The target is bifunctional methylenetetrahydrofolate dehydrogenase/cyclohydrolase.

Target sequence: MQCLGPCTPLGVHELIRRTGIPTLGKNAVVCGRSKNVGMPISMLLHADNAGETSAMDATTTICHRYTPPEQLALFTKTADIIVSAAGVPNLIRADMVKPGAAIIDVGITRVEDPKMSKSYLVGDVDFEKVKEVAGYITPVPGGVGPMTVAMLMRNTIAAAKKTVIYNILDPGAVIYKQASQIKP

Starting binder: MSEESSDEEFDRLLDVAERVLDEAAGGSIYRKGDEDLEERVKAARRRLRRFFRRVAAALARRARRQ

Predicted complex (target, then binder):
Amino acid sequence: MQCLGPCTPLGVHELIRRTGIPTLGKNAVVCGRSKNVGMPISMLLHADNAGETSAMDATTTICHRYTPPEQLALFTKTADIIVSAAGVPNLIRADMVKPGAAIIDVGITRVEDPKMSKSYLVGDVDFEKVKEVAGYITPVPGGVGPMTVAMLMRNTIAAAKKTVIYNILDPGAVIYKQASQIKP
Amino acid sequence: MSEESSDEEFDRLLDVAERVLDEAAGGSIYRKGDEDLEERVKAARRRLRRFFRRVAAALARRARRQ
């Protein structure tokens, strides 16, 4: 077991499961196809629940920056679940969303306020407008971020258990990771 | 009296993690007509911060005992 790398996809998976959002046979759209976020999320949504990954049995459409805007809107208008991880502010708007859909905003973009010389974080979704149409929606900041941190902590504990076992069998093999984490 | 091994402490932390994940999920999602999201977000953040400190302390204790 190991999952220190893919905590965001696992966080999205757990958020959907724990919230009770139905996925079996549903239409899902994922915006973004990165190796560490969009593609793993697409795989978790689309793959067989009965398989090795315990995935979610959805029909998943994967979109990206080369998907024409009109075609993106066509796909999102029929989606029961939209997961956006494109890093494009205001990509998902209210007129693109099926009433009652679940909207999971994984995008994080730092935007400058030119008047105040300050920055703030936004997601891909026009939250204030889309929340009036969606059945479920995550905010940015908030939403997926806390789930990712919680998953990171759980996976760190699980890895540490395996590290303890390996230390007992081979005391020298793991020490350098632990020492770099503990400052004298 | 503490008879808890490092493995038992980490097992207990994994049980806590499940509850932390439930609270984080509840504080991460707005449902139409939701009137208590802000309070759920605050509660989830407090629990997550406490959990983070517990995990860090447990890792530090394990490193010292190894």

All structures and binding effects described here are computed rather than measured.

## Design 1

The binder receives D11Y, I29L, Y30E and Q66R. D11 forms a salt bridge with target K161, and Q66 grazes target V164. In the binder's loop, I29 contacts target T19 and Y136, and Y30 contacts target F127, K131 and I137.

Predicted binding is far worse, so the starting binder remains the incumbent, the best design so far. The salt bridge disappears, and E30 keeps only a backbone hydrogen bond to target I137, probably because glutamate cannot replace the ring's nonpolar surface.

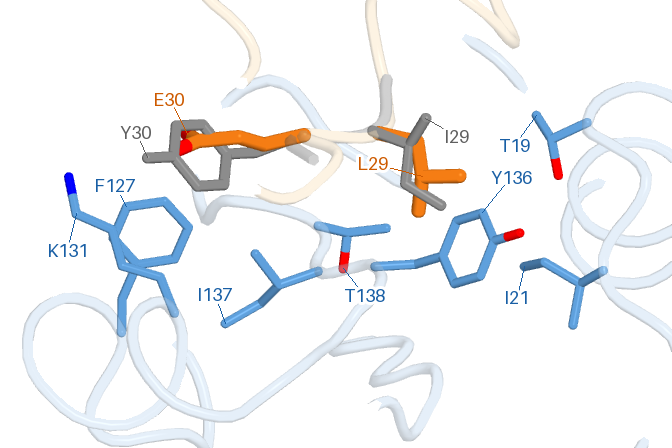
I29L and Y30E near target T19, F127, K131 and Y136, with old side chains gray, new ones orange and target residues blue. Here and below, any dashes link polar atoms that lie close in one sampled model; the discussion ignores those that don't recur across predictions.

## Design 2

F10D accompanies I29V and Y30M in the loop. F10, in the binder's first helix, rests against target I157, A160 and K161.

In this variant, predicted recognition of the target is poorer, and the incumbent stays. V29 and M30 preserve the loop's contacts, whereas D10 loses target A160. A carboxylate beside nonpolar I157 is a plausible cost.

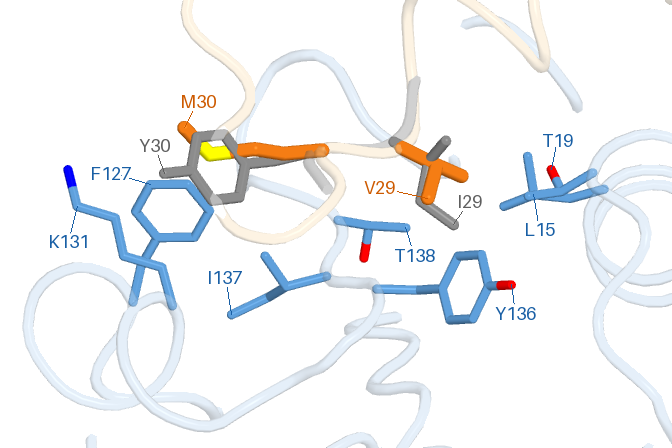
Y30M and I29V near target T19, F127, Y136 and I137.

## Design 3

The substitutions are D11E, L21I, L48F and R62Q. L21 lies against target R18, A150, M151 and R154. In the second helix, L48 meets target P146, V149 and A150, and R62 hydrogen-bonds to target A160.

For this binder, computed association is disfavored relative to the incumbent. E11 loses the salt bridge, I21 loses target A150, and F48 loses target P146. Similar chemistry may not make up for altered shape.

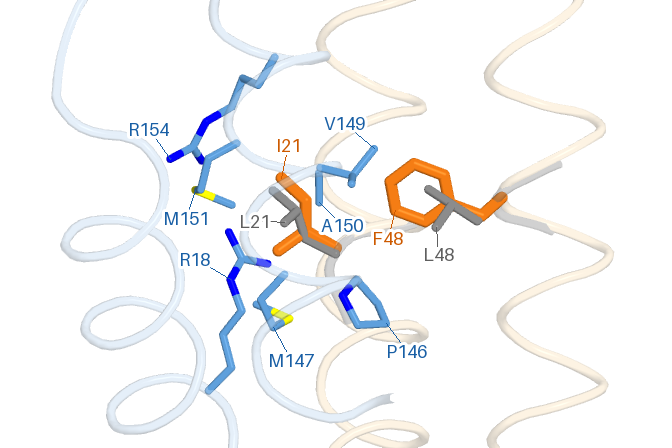
L21I and L48F near target R18, P146, A150 and M151.

## Design 4

This design combines L21W, A25Y, S28H and R45N. Near L21, A25 touches target R18 and M147, S28 hydrogen-bonds to target G143, and R45 brushes target G142.

This form is predicted to grip far less tightly and is discarded. The larger side chains find new partners, but binder L48 loses target V149 and A150. The added bulk may prevent the helices from seating together.

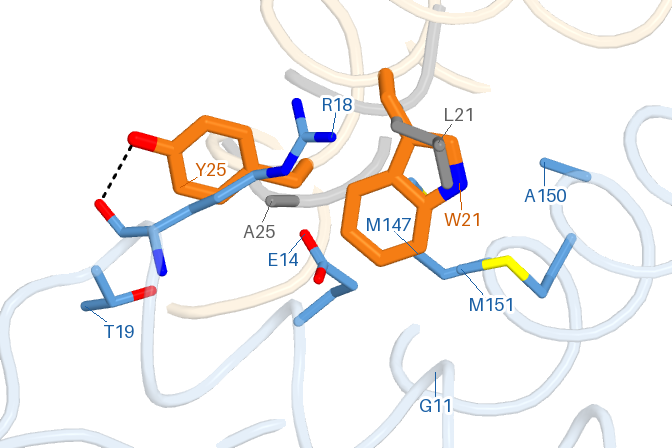
L21W and A25Y near target E14, R18, M147 and M151.

## Design 5

L21V, S28P, L48F and F52H alter residues facing the target's G143–R154 stretch, where F52 contacts M153.

Predicted binding falls far below the incumbent's. No reliable bound arrangement emerges, so contacts cannot explain the result, although proline could distort the end of the first helix.

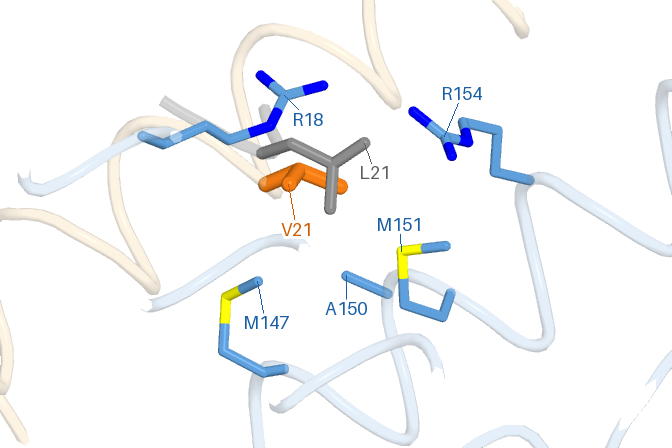
L21V near target R18, A150, M151 and R154.

## Design 6

The changes are V20F, R31N and Q66E. V20 and Q66 hardly reach the target, while R31 lies against target Y136 and hydrogen-bonds to the backbone of target T19.

Modelled recognition is much poorer, and the incumbent stands. N31 has no lasting contact, probably being too short. F20 reaches target A150, but binder L48 loses it, suggesting displacement.

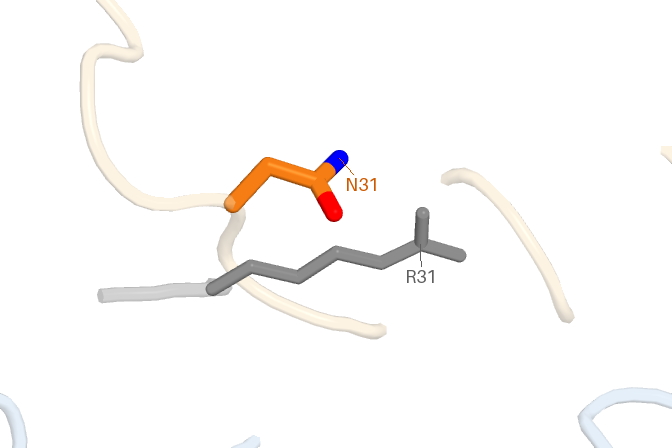
R31N, with the old binder laid onto the new pose and no target residue close enough to draw.

## Design 7

A25Q, Y30Q and R31W replace the alanine beside target M147 and the loop residues against target Y136 and I137.

Association is predicted to be strongly disfavored relative to the incumbent. The pose is too uncertain to identify a cause.

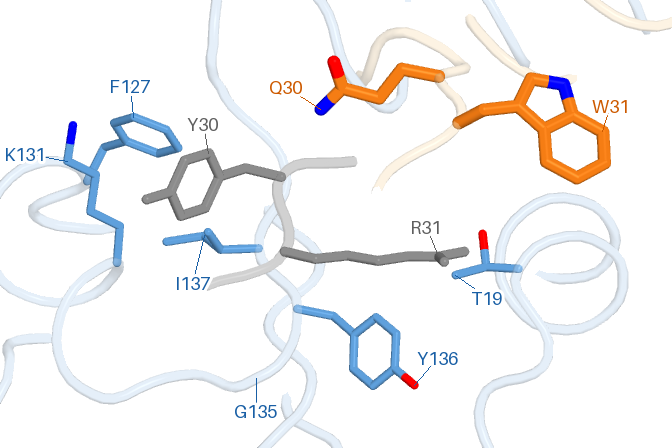
R31W and Y30Q near target F127, Y136 and I137, with the variant laid onto the earlier design's pose.

## Design 8

D22S and R62Y accompany I29V in the loop. D22 forms a salt bridge with target R18, and R62 contacts target A160 and V164.

This form is expected to grip about as tightly as the incumbent, which is retained. S22 hydrogen-bonds to target R18, Y62 hydrogen-bonds to target N167, and V29 adds target L15. These replacements may offset the lost interactions.

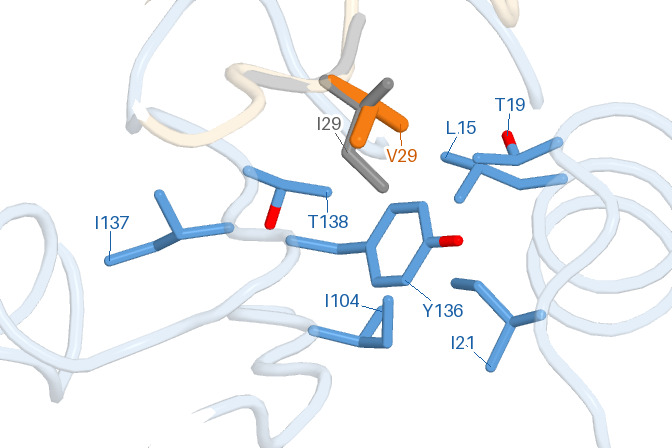
I29V near target L15, T19 and Y136.

## Design 9

E18N, V20I and A25I all fall in the first helix. Binder E18 forms salt bridges with target R18 and R154, V20 skims target A150, and A25 adjoins target R18 and M147.

Predicted binding is far worse than the incumbent's. I25 adds target L15, but N18 offers only a hydrogen bond to target R154. Removing the charge between these arginines is a likely contributor.

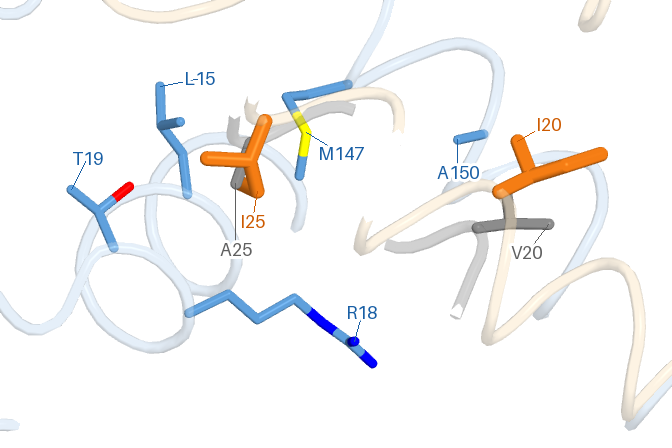
A25I and V20I near target L15, R18, M147 and A150.

## Design 10

L13I, A17M and R31M change residues touching target I157, R154 and Y136, respectively.

Computed recognition is poorer, and the incumbent stays. Those contacts persist, but M31 cannot hydrogen-bond to target T19, and binder E18 loses its salt bridge with target R154. Either loss could matter.

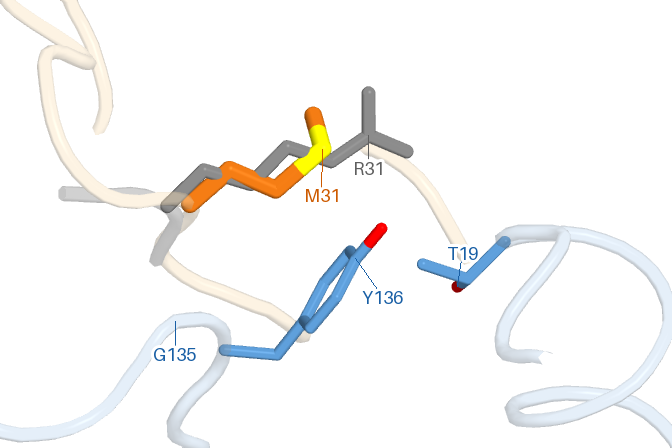
R31M near target T19, G135 and Y136.

## Design 11

The binder takes D22K, A24G and A63V. D22 pairs with target R18, A24 grazes target M147, and A63 has no stable contact.

Modelled association is strongly disfavored relative to the incumbent. K22 replaces the salt bridge with a like charge near target R18, which probably repels it. Glycine may also loosen the helix.

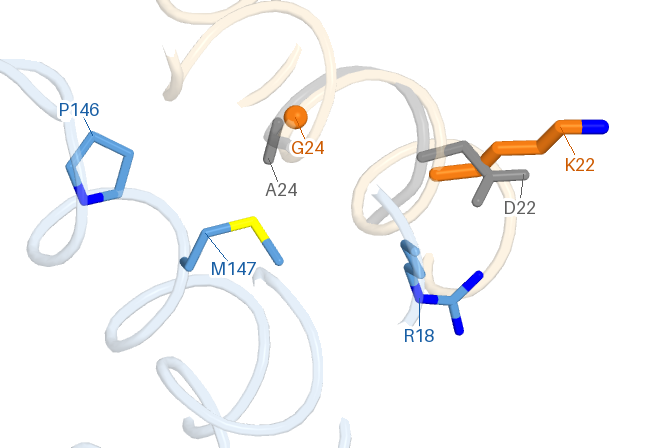
D22K and A24G near target R18, P146 and M147.

## Design 12

The substitutions are D7L, F10Y and L48V. D7 only skirts target K161, F10 covers target I157, A160 and K161, and L48 contacts target P146, V149 and A150.

This form is predicted to grip more tightly and becomes the incumbent, carrying all three substitutions forward. L7 meets target K161 and I165, Y10 adds target V164, and binder E3 reaches target I168, although V48 touches less. Wider nonpolar coverage of this target helix is a plausible explanation.

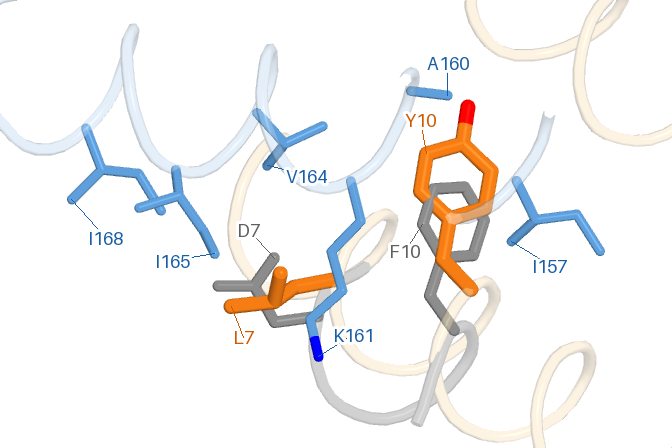
F10Y and D7L near target I157, K161, V164 and I165.

## Design 13

A25N, S28G, L37F and R65A come together. A25 touches target R18 and M147, S28 hydrogen-bonds to target G143, L37 contacts target F127 and P139, and R65 has no steady partner.

Predicted binding improves, and this design becomes the incumbent with all four substitutions. N25 adds a hydrogen bond to target T19, and F37 keeps leucine's partners. G28 gives up its hydrogen bond, but binder I29 gains target I137 and T138. The loop may settle more closely, though no substitution is tested alone.

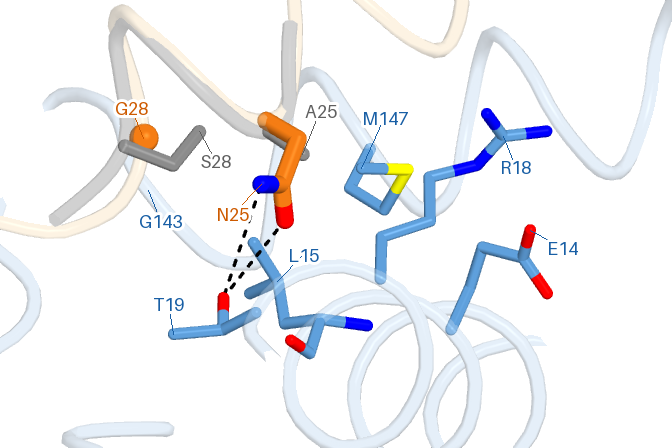
A25N and S28G near target R18, T19, G143 and M147.

## Design 14

The changes are S6L, L13K, E18R and N25K. S6 brushes target V164, L13 contacts target I157, E18 pairs with target R18, and N25 hydrogen-bonds to target T19.

Predicted recognition is poorer, and design 13 stands. L6 meets target V164, but the new arginine finds no steady partner and K25 loses the hydrogen bond. Added positive charge probably suits this arginine-bearing surface poorly.

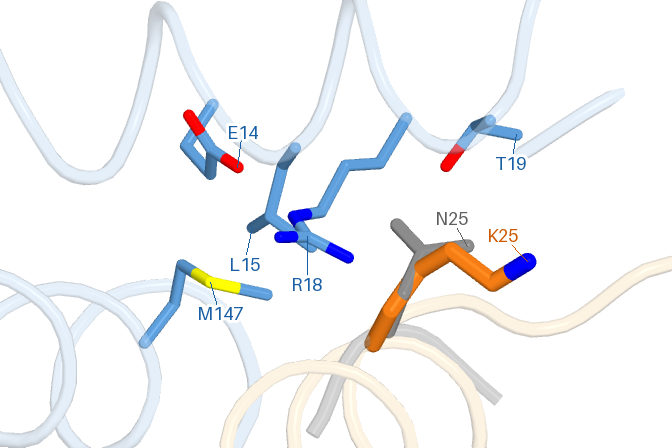
N25K near target R18, T19 and M147.

## Design 15

This design carries M1P, I29T and V48L. M1 makes no lasting contact, I29 touches target T19 and Y136 through T138, and V48 now meets target P146, V149 and A150.

Computed association is disfavored relative to the incumbent. T29 retains only target Y136. L48 keeps valine's partners, but binder R45 and F52 lose contacts, perhaps because leucine shifts their helix.

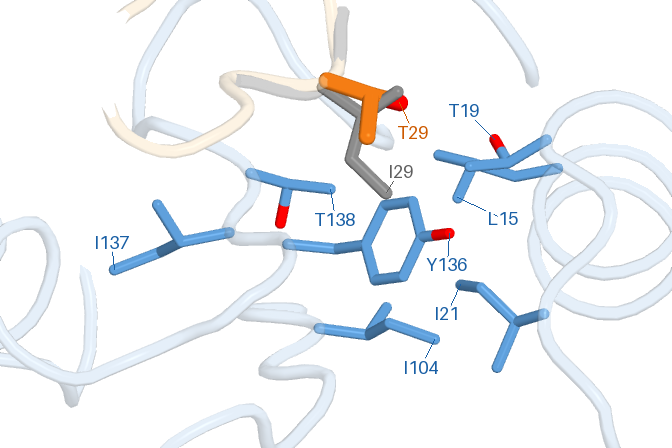
I29T near target T19, Y136, I137 and T138.

## Design 16

M1P and I29T recur, now with N25A, which replaces the asparagine bonded to target T19.

This form is expected to grip about as tightly, and the incumbent stays. A25 gains target L15, T29 holds target T19 and Y136, and binder E18 regains target R154. Comparison with design 15 suggests that V48L is costly there, although N25A could instead be compensating here.

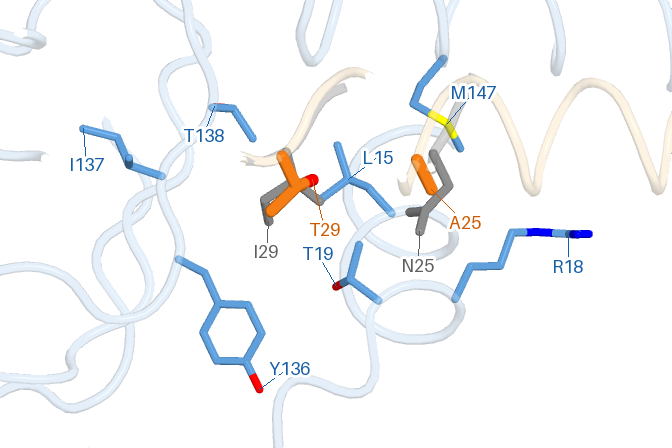
I29T and N25A near target L15, T19, Y136 and M147.

## Design 17

The substitutions are L21I, D22E, F37L and V55W. L21 contacts target R18, A150 and M151, and D22 pairs with target R18. F37 covers target F127 and P139, and V55 meets target M153 and I157.

Predicted binding is far worse than the incumbent's. I21 loses target M151, E22 loses the salt bridge, and L37 loses target P139. W55 gains no partners despite its bulk. Several small misfits may add up.

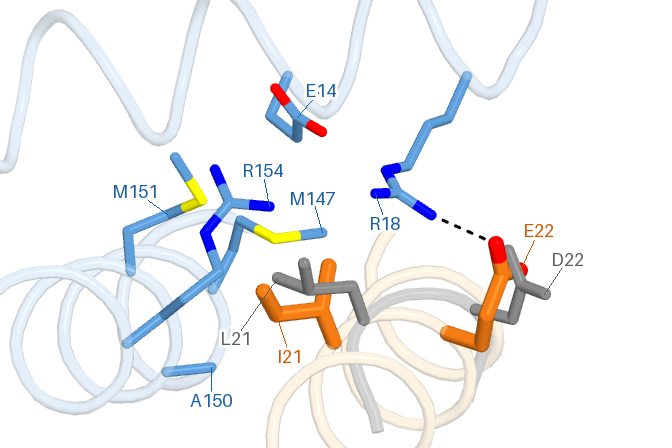
L21I and D22E near target R18, A150, M151 and R154.

## What the target favors

Design 13 is the overall best, with a confidently modelled interface and far better predicted binding than the start. It carries D7L, F10Y, A25N, S28G, L37F, L48V and R65A.

Final binder: MSEESSLEEYDRLLDVAERVLDEANGGGIYRKGDEDFEERVKAARRRVRRFFRRVAAALARRARAQ

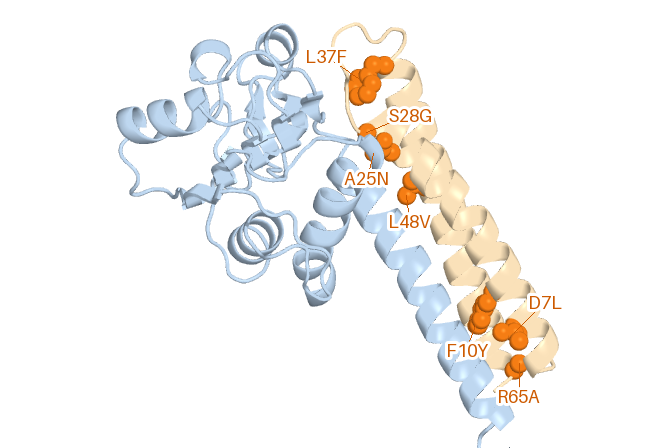
The final complex, with the target pale blue, the binder pale orange and side chains that differ from the start as orange spheres.

Because substitutions come in groups, preferences at single positions remain inferences. The predictions favor broad nonpolar coverage of the target's P146–I168 helical surface, supplied by binder L7, Y10, L13, L14 and L21 on the first helix and V48, F51, F52 and V55 on the second. Acidic binder residues complement the target's basic ones, with D11 facing K161, and E18 and D22 facing R18.

The predictions also favor compact residues at binder positions 25 and 28, an aromatic Y30 and long R31 beside the target's Y136–I137 strand, and F37 against target F127 and P139. Binder position 29 appears more forgiving, accepting valine or threonine in some combinations.

Designs fare worse in the predictions when they bring positive charge toward target R18, put an acid at binder position 10 or 30, replace L21, or crowd positions 25, 48 and 55 with bulky side chains.